# Reading an antibody interface with a plasmid stabilization protein

The target is a plasmid stabilization system protein from Idiomarinaceae: MNTARTLVNYTHVSQVTLTILIRYMNQFIGEVEASAIARELVLATESKLANNPKQFPVCPELEMLGITDYRQVTYKKYKVLFRLDESKQEAHVMALMRQKQSAQQLLIDYVIKAPT

The starting binder is an antibody Fv, numbered sequentially along each chain: VH: QVQLVQSGAEVKKPGSSVKVSCKASGGTFSNYVISWVRQAPGQGLEWMGGIIPKYGTANYAQKFQGRVTITADESTSTAYMELSSLRSEDTAVYYCARSLHRLLPDGLDVWGKGTTVTVSS VL: QSVLTQPPSVSAAPGQKVTISCSGSSSNSGLYAVSWYQQLPGTAPKLLIYDDNKRPSGIPDRFSGSKSGTSATLGITGLQTGDEADYYCGTEFFVPDRYAVFGGGTKLTVL

Co-folded model of the target and the binder:
Amino acid sequence: MNTARTLVNYTHVSQVTLTILIRYMNQFIGEVEASAIARELVLATESKLANNPKQFPVCPELEMLGITDYRQVTYKKYKVLFRLDESKQEAHVMALMRQKQSAQQLLIDYVIKAPT
Amino acid sequence: QVQLVQSGAEVKKPGSSVKVSCKASGGTFSNYVISWVRQAPGQGLEWMGGIIPKYGTANYAQKFQGRVTITADESTSTAYMELSSLRSEDTAVYYCARSLHRLLPDGLDVWGKGTTVTVSS
Amino acid sequence: QSVLTQPPSVSAAPGQKVTISCSGSSSNSGLYAVSWYQQLPGTAPKLLIYDDNKRPSGIPDRFSGSKSGTSATLGITGLQTGDEADYYCGTEFFVPDRYAVFGGGTKLTVL
Repeated sequence: MNTARTLVNYTHVSQVTLTILIRYMNQFIGEVEASAIARELVLATESKLANNPKQFPVCPELEMLGITDYRQVTYKKYKVLFRLDESKQEAHVMALMRQKQSAQQLLIDYVIKAPT
Repeated sequence: QVQLVQSGAEVKKPGSSVKVSCKASGGTFSNYVISWVRQAPGQGLEWMGGIIPKYGTANYAQKFQGRVTITADESTSTAYMELSSLRSEDTAVYYCARSLHRLLPDGLDVWGKGTTVTVSS
Repeated sequence: QSVLTQPPSVSAAPGQKVTISCSGSSSNSGLYAVSWYQQLPGTAPKLLIYDDNKRPSGIPDRFSGSKSGTSATLGITGLQTGDEADYYCGTEFFVPDRYAVFGGGTKLTVL
């Protein structure tokens, strides 16, 4: 059938935010568990986005600011911001963070300073 | 189905540098971890460093920090490892390998055939 | 420095079972995502086990992996003479930055 899988790509900022998240967790739960969560989060993100990424809503915090091209998927205590390129059937992961982190602040800190 | 094709064997003098290439064909390259692993004669595997080509930032084993440079060129699907200030102890087979999953460093699934570097006076 | 410790050699007869251990240091209180590699003489390593206990496609189920605390084990049943090789454990961490280590290797002799 035509249910082609969505290719998940990662931006520079997503790599940076993943690193920051894992270093933060390392302080509390240690290197082994923090690394395991990183693995879990990446695999869950790819699994969730593979078949129907449109099911996941626009990031609520950013939508309130008029930003509508960043969607959000959650996994446990984490959230992942992504954009869709429907013409290529790709999802571009823009950031990974704890659910309680501000998406607005993170985009200001890292998206403005990062290459696309 | 991805293959990693490495450059040919090299004979070098002490104090010189060597740059080994690793070209990916038949599969994707840019979001994977590409690692460099060496093996001296009769010895075990030794991780030297790695890179995720899309990001261009490399990480190095502490033993090699300052002597090794790992880079990648996405347009040619090629990674490079350059080792400087060569000594006889650097005589080894140098492998490149690609991780099983994108971004995850959890298993080196695809290996090049290795590049023999001989350092002799 | 790599602090993954493996026995230097193990041996067993054809048809028997062998296990190869891989122990982490106290600085790595547990192991993360252990991989096992087989290296036949004159060839590049081949991935046998990843993520502690998973087999890539094409690896027979007589190869198995397990992990408990700071120790991981590769099990090989129904030993064949073609299993005579060097075996390496490996692990990779995200922190402090991405890095990897290999164990020192174990030579398996099939007698």

The site runs from a target strand around Val8 and Tyr10 across helices bearing Gln15, Ile22, Ser35, Arg39 and Leu43. All structures and outcomes here come from a prediction model, and real binding may differ. Each mutant is compared with the incumbent, the best design so far.

## 1. Light-chain F94R

Light-chain Phe94, in CDR-L3, rests against target Leu18, Ile22 and Ala38, with a backbone hydrogen bond to Ser35. What happens with arginine here?

Result: Predicted binding is weaker. The mutant cannot be placed reliably; a charge probably suits this nonpolar patch poorly.

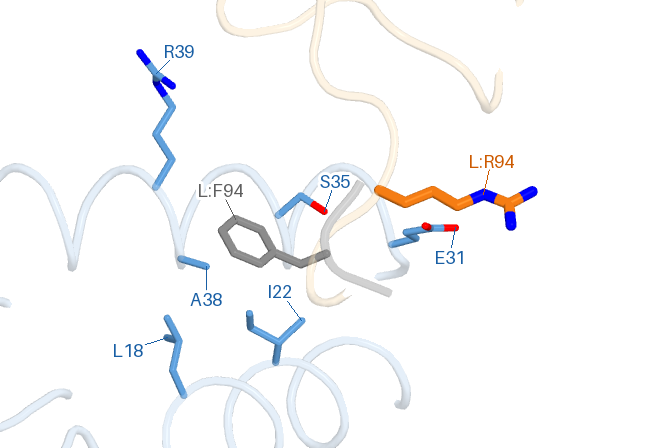
Light-chain F94R beside target Leu18, Ile22 and Ser35, with the old side chain gray, the new orange and the target blue. Only one of the repeated predictions is pictured each time, with dashes for its possible hydrogen bonds; a bond that most other predictions lack is treated as absent in the text.

## 2. Heavy-chain H101V, L103M and D106K

In CDR-H3, His101 grazes target Leu43, Leu103 lies against target Tyr10, and Asp106 forms a salt bridge with target Arg39. How does replacing all three fare?

Result: The mutant is predicted to bind worse, and its pose is uncertain. Reversing the charge opposite Arg39 is a plausible cause, though not isolated.

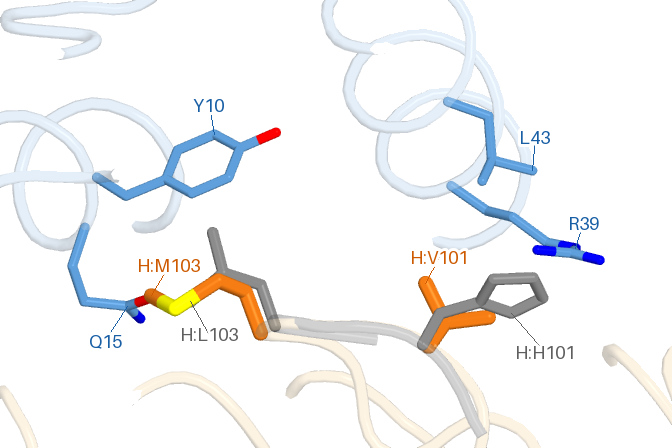
Heavy-chain L103M and H101V with target Tyr10, Arg39 and Leu43.

## 3. Light-chain Y50R

Light-chain Tyr50, a framework residue, has no consistent target contact. Does arginine make a difference?

Result: The calculation favors this mutant, which becomes the incumbent. Arg50 sits near the like-charged target Arg39, and contacts with target Gln15 and Ser35 are lost elsewhere, so the contacts do not explain the gain.

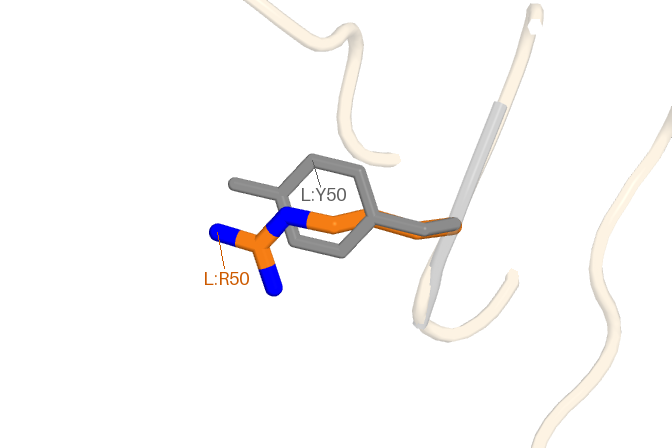
Light-chain Y50R, with no target residue near enough to draw.

## 4. Light-chain F94R

With Y50R in place, light-chain Phe94 touches target Leu18 and Ile22. How does arginine fare in this background?

Result: Predicted binding is much weaker, with no dependable pose. Lost hydrophobic packing is the likely reason.

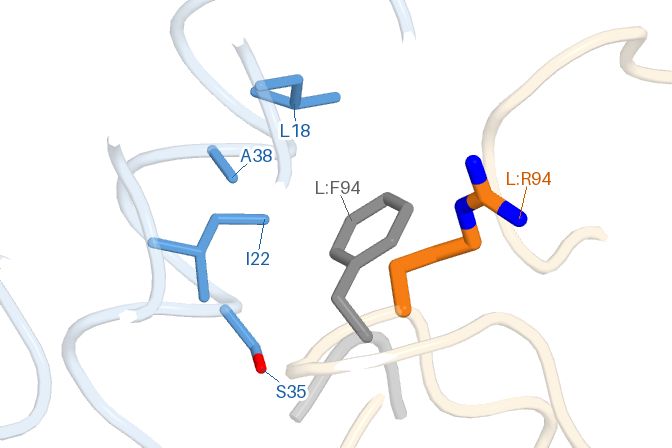
Light-chain F94R with target Leu18, Ile22, Ser35 and Ala38.

## 5. Heavy-chain L104R and light-chain Y32W

Heavy-chain Leu104 nestles against target Arg39, Val42 and Leu43, while light-chain Tyr32 meets target Ser35 and Arg39. What do larger side chains do?

Result: The modelled interaction gets much weaker, and no clear pose emerges. Arginine may be repelled by Arg39, or tryptophan may crowd the helix.

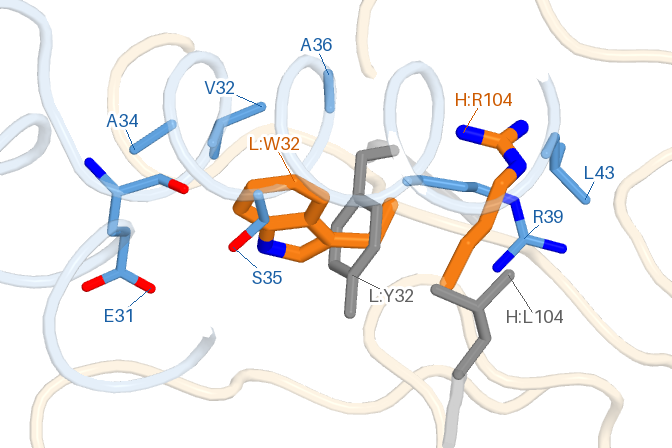
Heavy-chain L104R and light-chain Y32W near target Ser35, Arg39 and Leu43.

## 6. Light-chain R98P

Light-chain Arg98 only brushes target Gln15. What follows from proline here?

Result: The mutation is predicted to weaken binding greatly, leaving the pose unresolved. So marginal a contact hardly explains that; Arg98 may instead support the shape of CDR-L3.

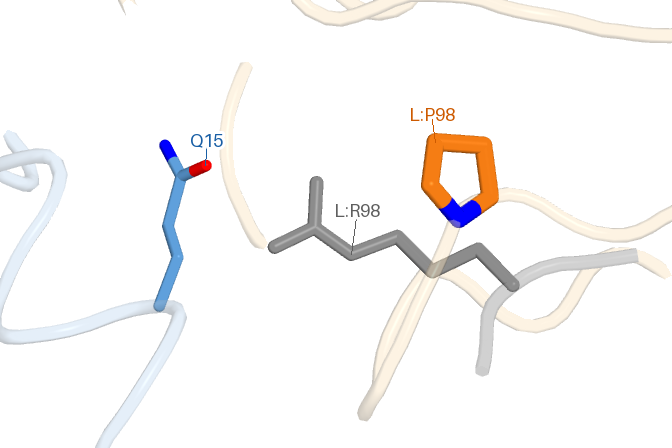
Light-chain R98P near target Gln15.

## 7. Heavy-chain T57N, L103D and L104Y

Heavy-chain Thr57 skims target His12. Leu103 contacts target Tyr10, Gln15, Leu18 and Val42, and Leu104 contacts target Arg39, Val42 and Leu43. How do more polar replacements compare?

Result: This mutant is strongly disfavored by the calculation and has no trustworthy pose. Burying aspartate among nonpolar groups could be costly, although any of the three mutations may contribute.

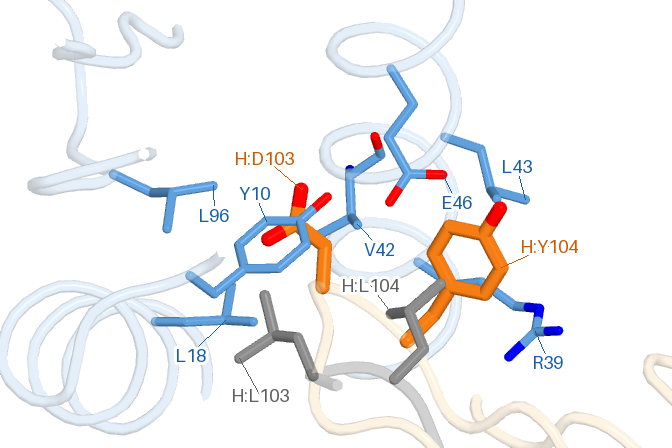
Heavy-chain L103D and L104Y with target Tyr10, Leu18, Val42 and Leu43.

## 8. Light-chain R98N

Light-chain Arg98, at the fringe of target Gln15, now becomes asparagine. What does this small polar residue do?

Result: Predicted binding is weaker, and the placement is uncertain. Both replacements lose, suggesting that arginine itself matters, with proline perhaps adding backbone strain.

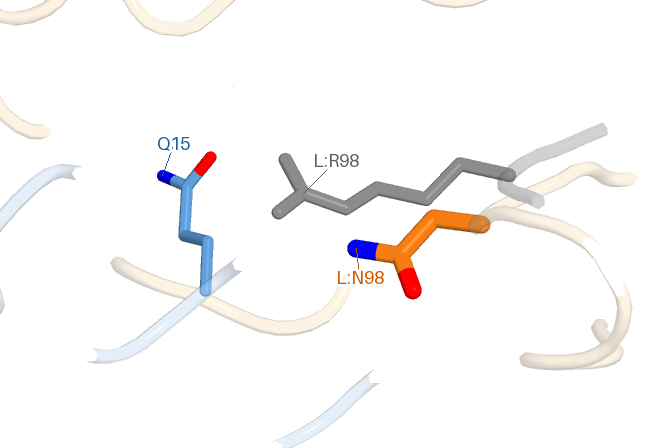
Light-chain R98N near target Gln15.

## 9. Heavy-chain Y55D and P105L

Heavy-chain Tyr55, in CDR-H2, touches target Thr11 and His12 and hydrogen-bonds to the His12 backbone. Heavy-chain Pro105 grazes target Arg39. What comes of changing both?

Result: The modelled interaction gets stronger, and both mutations join the incumbent. Asp55 keeps the backbone bond and adds a hydrogen bond to target Gln15, while heavy-chain Thr57 gains one to His12. Leu105 has no lasting target contact. A small acceptor may suit this polar spot, but an indirect effect of Leu105 remains possible.

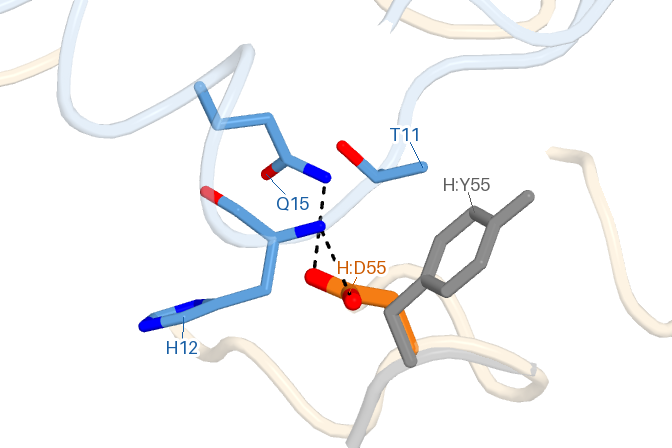
Heavy-chain Y55D with target Thr11, His12 and Gln15.

## 10. Light-chain Y32L, V95L and Y99R

Light-chain Tyr32 touches target Ala36, Val95 touches target Asn26 and Glu31, and Tyr99 hydrogen-bonds to Glu31. Which way does this trio move the prediction?

Result: The mutant is predicted to bind better, and all three mutations carry forward. Leu32 covers target Ser35 and Ala36, and Leu95 extends its contacts to target Ile22 and Arg23. Arg99 has no stable partner. Broader packing may outweigh the lost hydrogen bond, though credit cannot be divided.

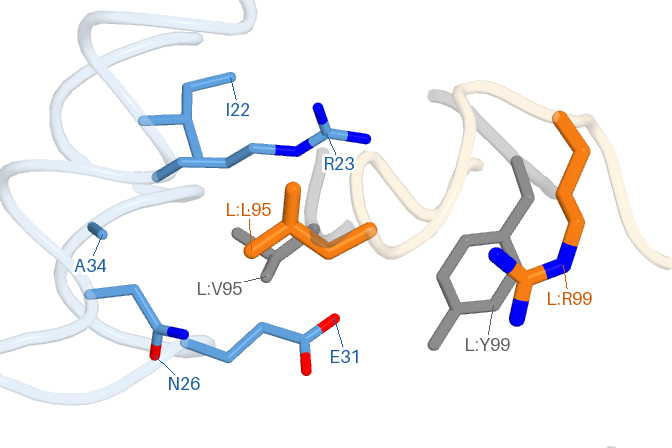
Light-chain V95L and Y99R with target Ile22, Arg23, Asn26 and Glu31.

## 11. Heavy-chain R102S and L103Y, light-chain G30K

Heavy-chain Arg102 lies along target Val8 and Tyr10, and Leu103 meets target Tyr10, Gln15 and Val42. Light-chain Gly30 brushes target Val32. What happens when all three change?

Result: Predicted binding is far weaker. The pose shifts, and none of the new residues holds a contact, suggesting that CDR-H3 has lost its footing.

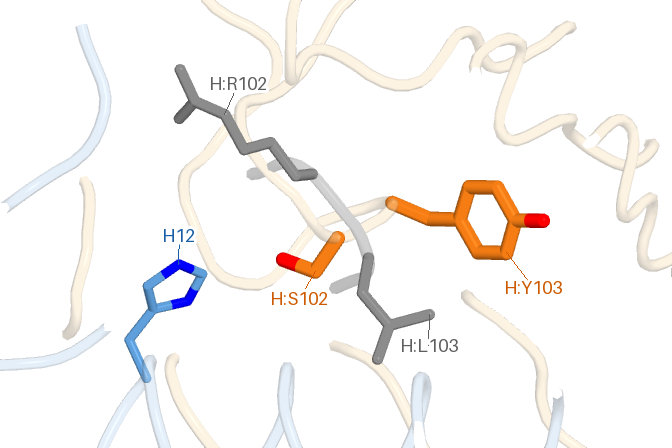
Heavy-chain L103Y and R102S with target His12.

## 12. Light-chain F94R

Light-chain Phe94 now sits against target Ile22 and Ser35. How does arginine do alongside Leu95?

Result: The mutation is predicted to weaken binding sharply. Arg94 forms a salt bridge with target Glu31 but leaves Ile22 and Ser35. An exposed ion pair apparently cannot replace the ring's packing.

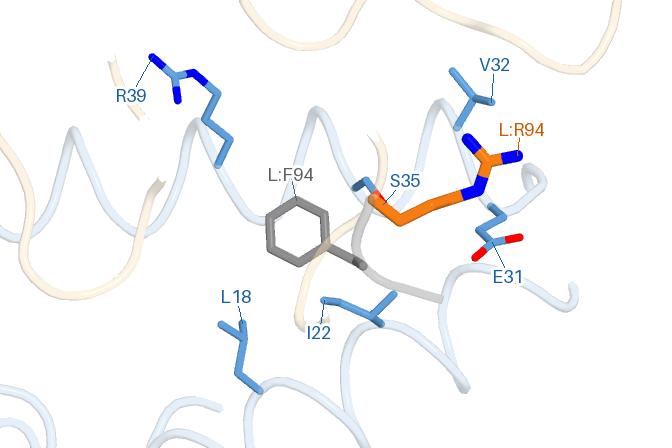
Light-chain F94R with target Ile22, Glu31 and Ser35.

## 13. Light-chain G30K and F94R

Light-chain Gly30 skims target Val32, and Phe94 contacts target Ile22 and Ser35. What do two positive charges bring?

Result: The calculation strongly disfavors the pair. The pose moves, Lys30 meets Val32 and forms a salt bridge with target Glu33, and Arg94 only grazes Ser35. Losing the ring probably dominates, since F94R alone is also costly.

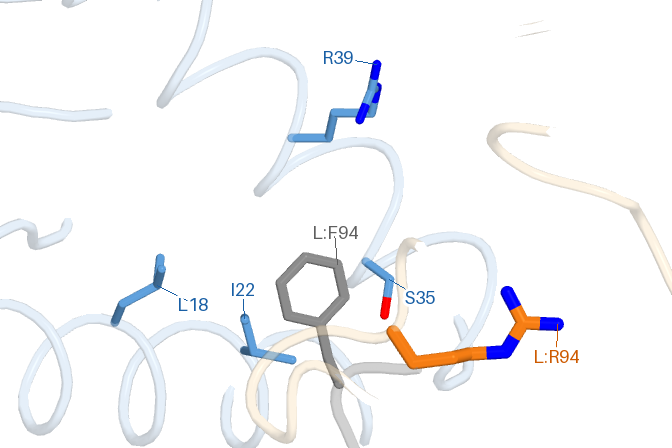
Light-chain F94R with target Leu18, Ile22, Ser35 and Arg39.

## 14. Heavy-chain R102S and light-chain F94R

Heavy-chain Arg102 touches target Val8 and Tyr10, and light-chain Phe94 touches target Ile22 and Ser35. How does this pairing fare?

Result: It is predicted to bind much worse. Ser102 keeps Tyr10 and hydrogen-bonds to the Val8 backbone, while Arg94 lies against target Glu31. F94R could account for the loss, leaving serine's effect unknown.

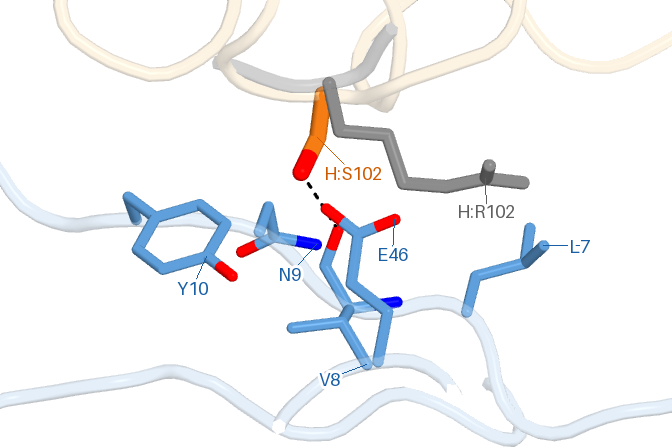
Heavy-chain R102S with target Val8, Asn9 and Tyr10.

## 15. Heavy-chain I52L and L104F

Heavy-chain Ile52 lightly touches target Tyr10 and Gln15, and Leu104 lies against target Arg39, Val42 and Leu43. What do other hydrophobic side chains offer?

Result: Predicted binding is about the same, so the incumbent stays. Both replacements keep their predecessors' partners, suggesting that position 104 has room for a nonpolar ring.

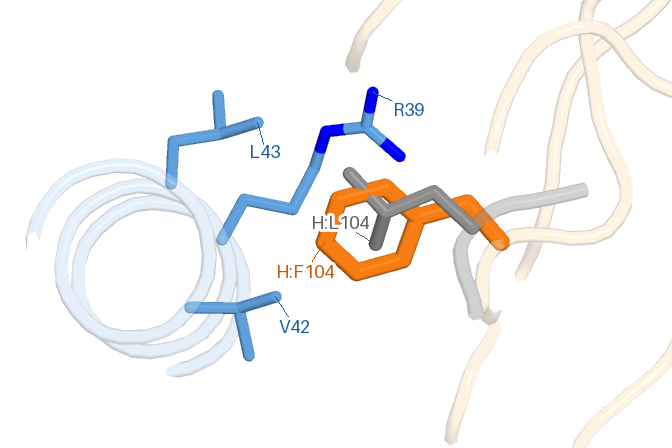
Heavy-chain L104F with target Arg39, Val42 and Leu43.

## 16. Heavy-chain N59F and L103I, light-chain D51Y

Heavy-chain Asn59 hydrogen-bonds to target Gln15, and Leu103 contacts target Tyr10, Gln15 and Val42. Light-chain Asp51 forms a salt bridge with target Arg39. What follows from two rings and an isoleucine?

Result: The modelled interaction gets far weaker. Ile103 keeps the same partners, but Phe59 and Tyr51 make only glancing contacts. The lost hydrogen bond and salt bridge are the likelier causes.

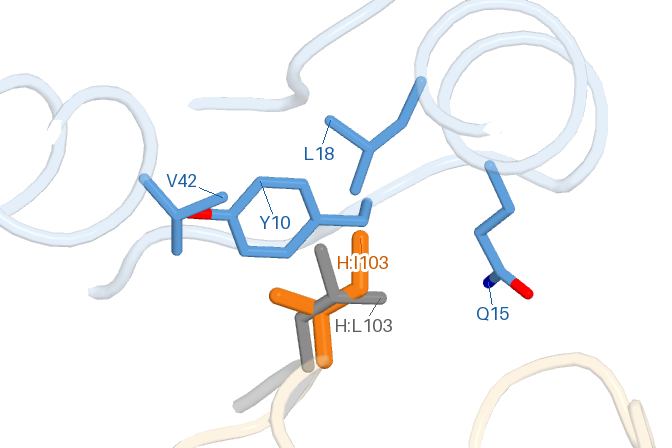
Heavy-chain L103I with target Tyr10, Gln15, Leu18 and Val42.

## What this target wants

Mutant 10 is the best design overall, with a confidently modelled interface and far stronger predicted binding than the start. It carries heavy-chain Y55D and P105L, and light-chain Y32L, Y50R, V95L and Y99R.

Its sequence is: VH: QVQLVQSGAEVKKPGSSVKVSCKASGGTFSNYVISWVRQAPGQGLEWMGGIIPKDGTANYAQKFQGRVTITADESTSTAYMELSSLRSEDTAVYYCARSLHRLLLDGLDVWGKGTTVTVSS VL: QSVLTQPPSVSAAPGQKVTISCSGSSSNSGLLAVSWYQQLPGTAPKLLIRDDNKRPSGIPDRFSGSKSGTSATLGITGLQTGDEADYYCGTEFFLPDRRAVFGGGTKLTVL

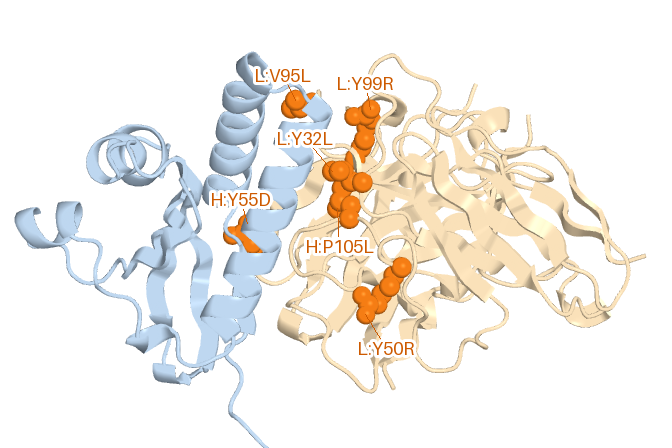
The final complex, with the target pale blue, the binder pale orange and the mutated side chains as orange spheres.

The predictions favor a hydrophobic center: light-chain Phe94 and Leu95 at target Ile22, heavy-chain Leu103 between target Tyr10 and Val42, and leucine or phenylalanine at heavy-chain 104 against target Val42 and Leu43. Around it, favored designs keep heavy-chain Asp106 and light-chain Asp51 opposite target Arg39, with small polar residues at heavy-chain 55 and 59 facing target His12 and Gln15.

The clearest mutation to avoid is light-chain F94R, which is disfavored even when it gains a salt bridge. The predictions also favor keeping light-chain Arg98 despite its slight contact. On the less certain evidence of combined mutations, they argue against charges at heavy-chain 103 and 104, and against removing either aspartate that meets target Arg39.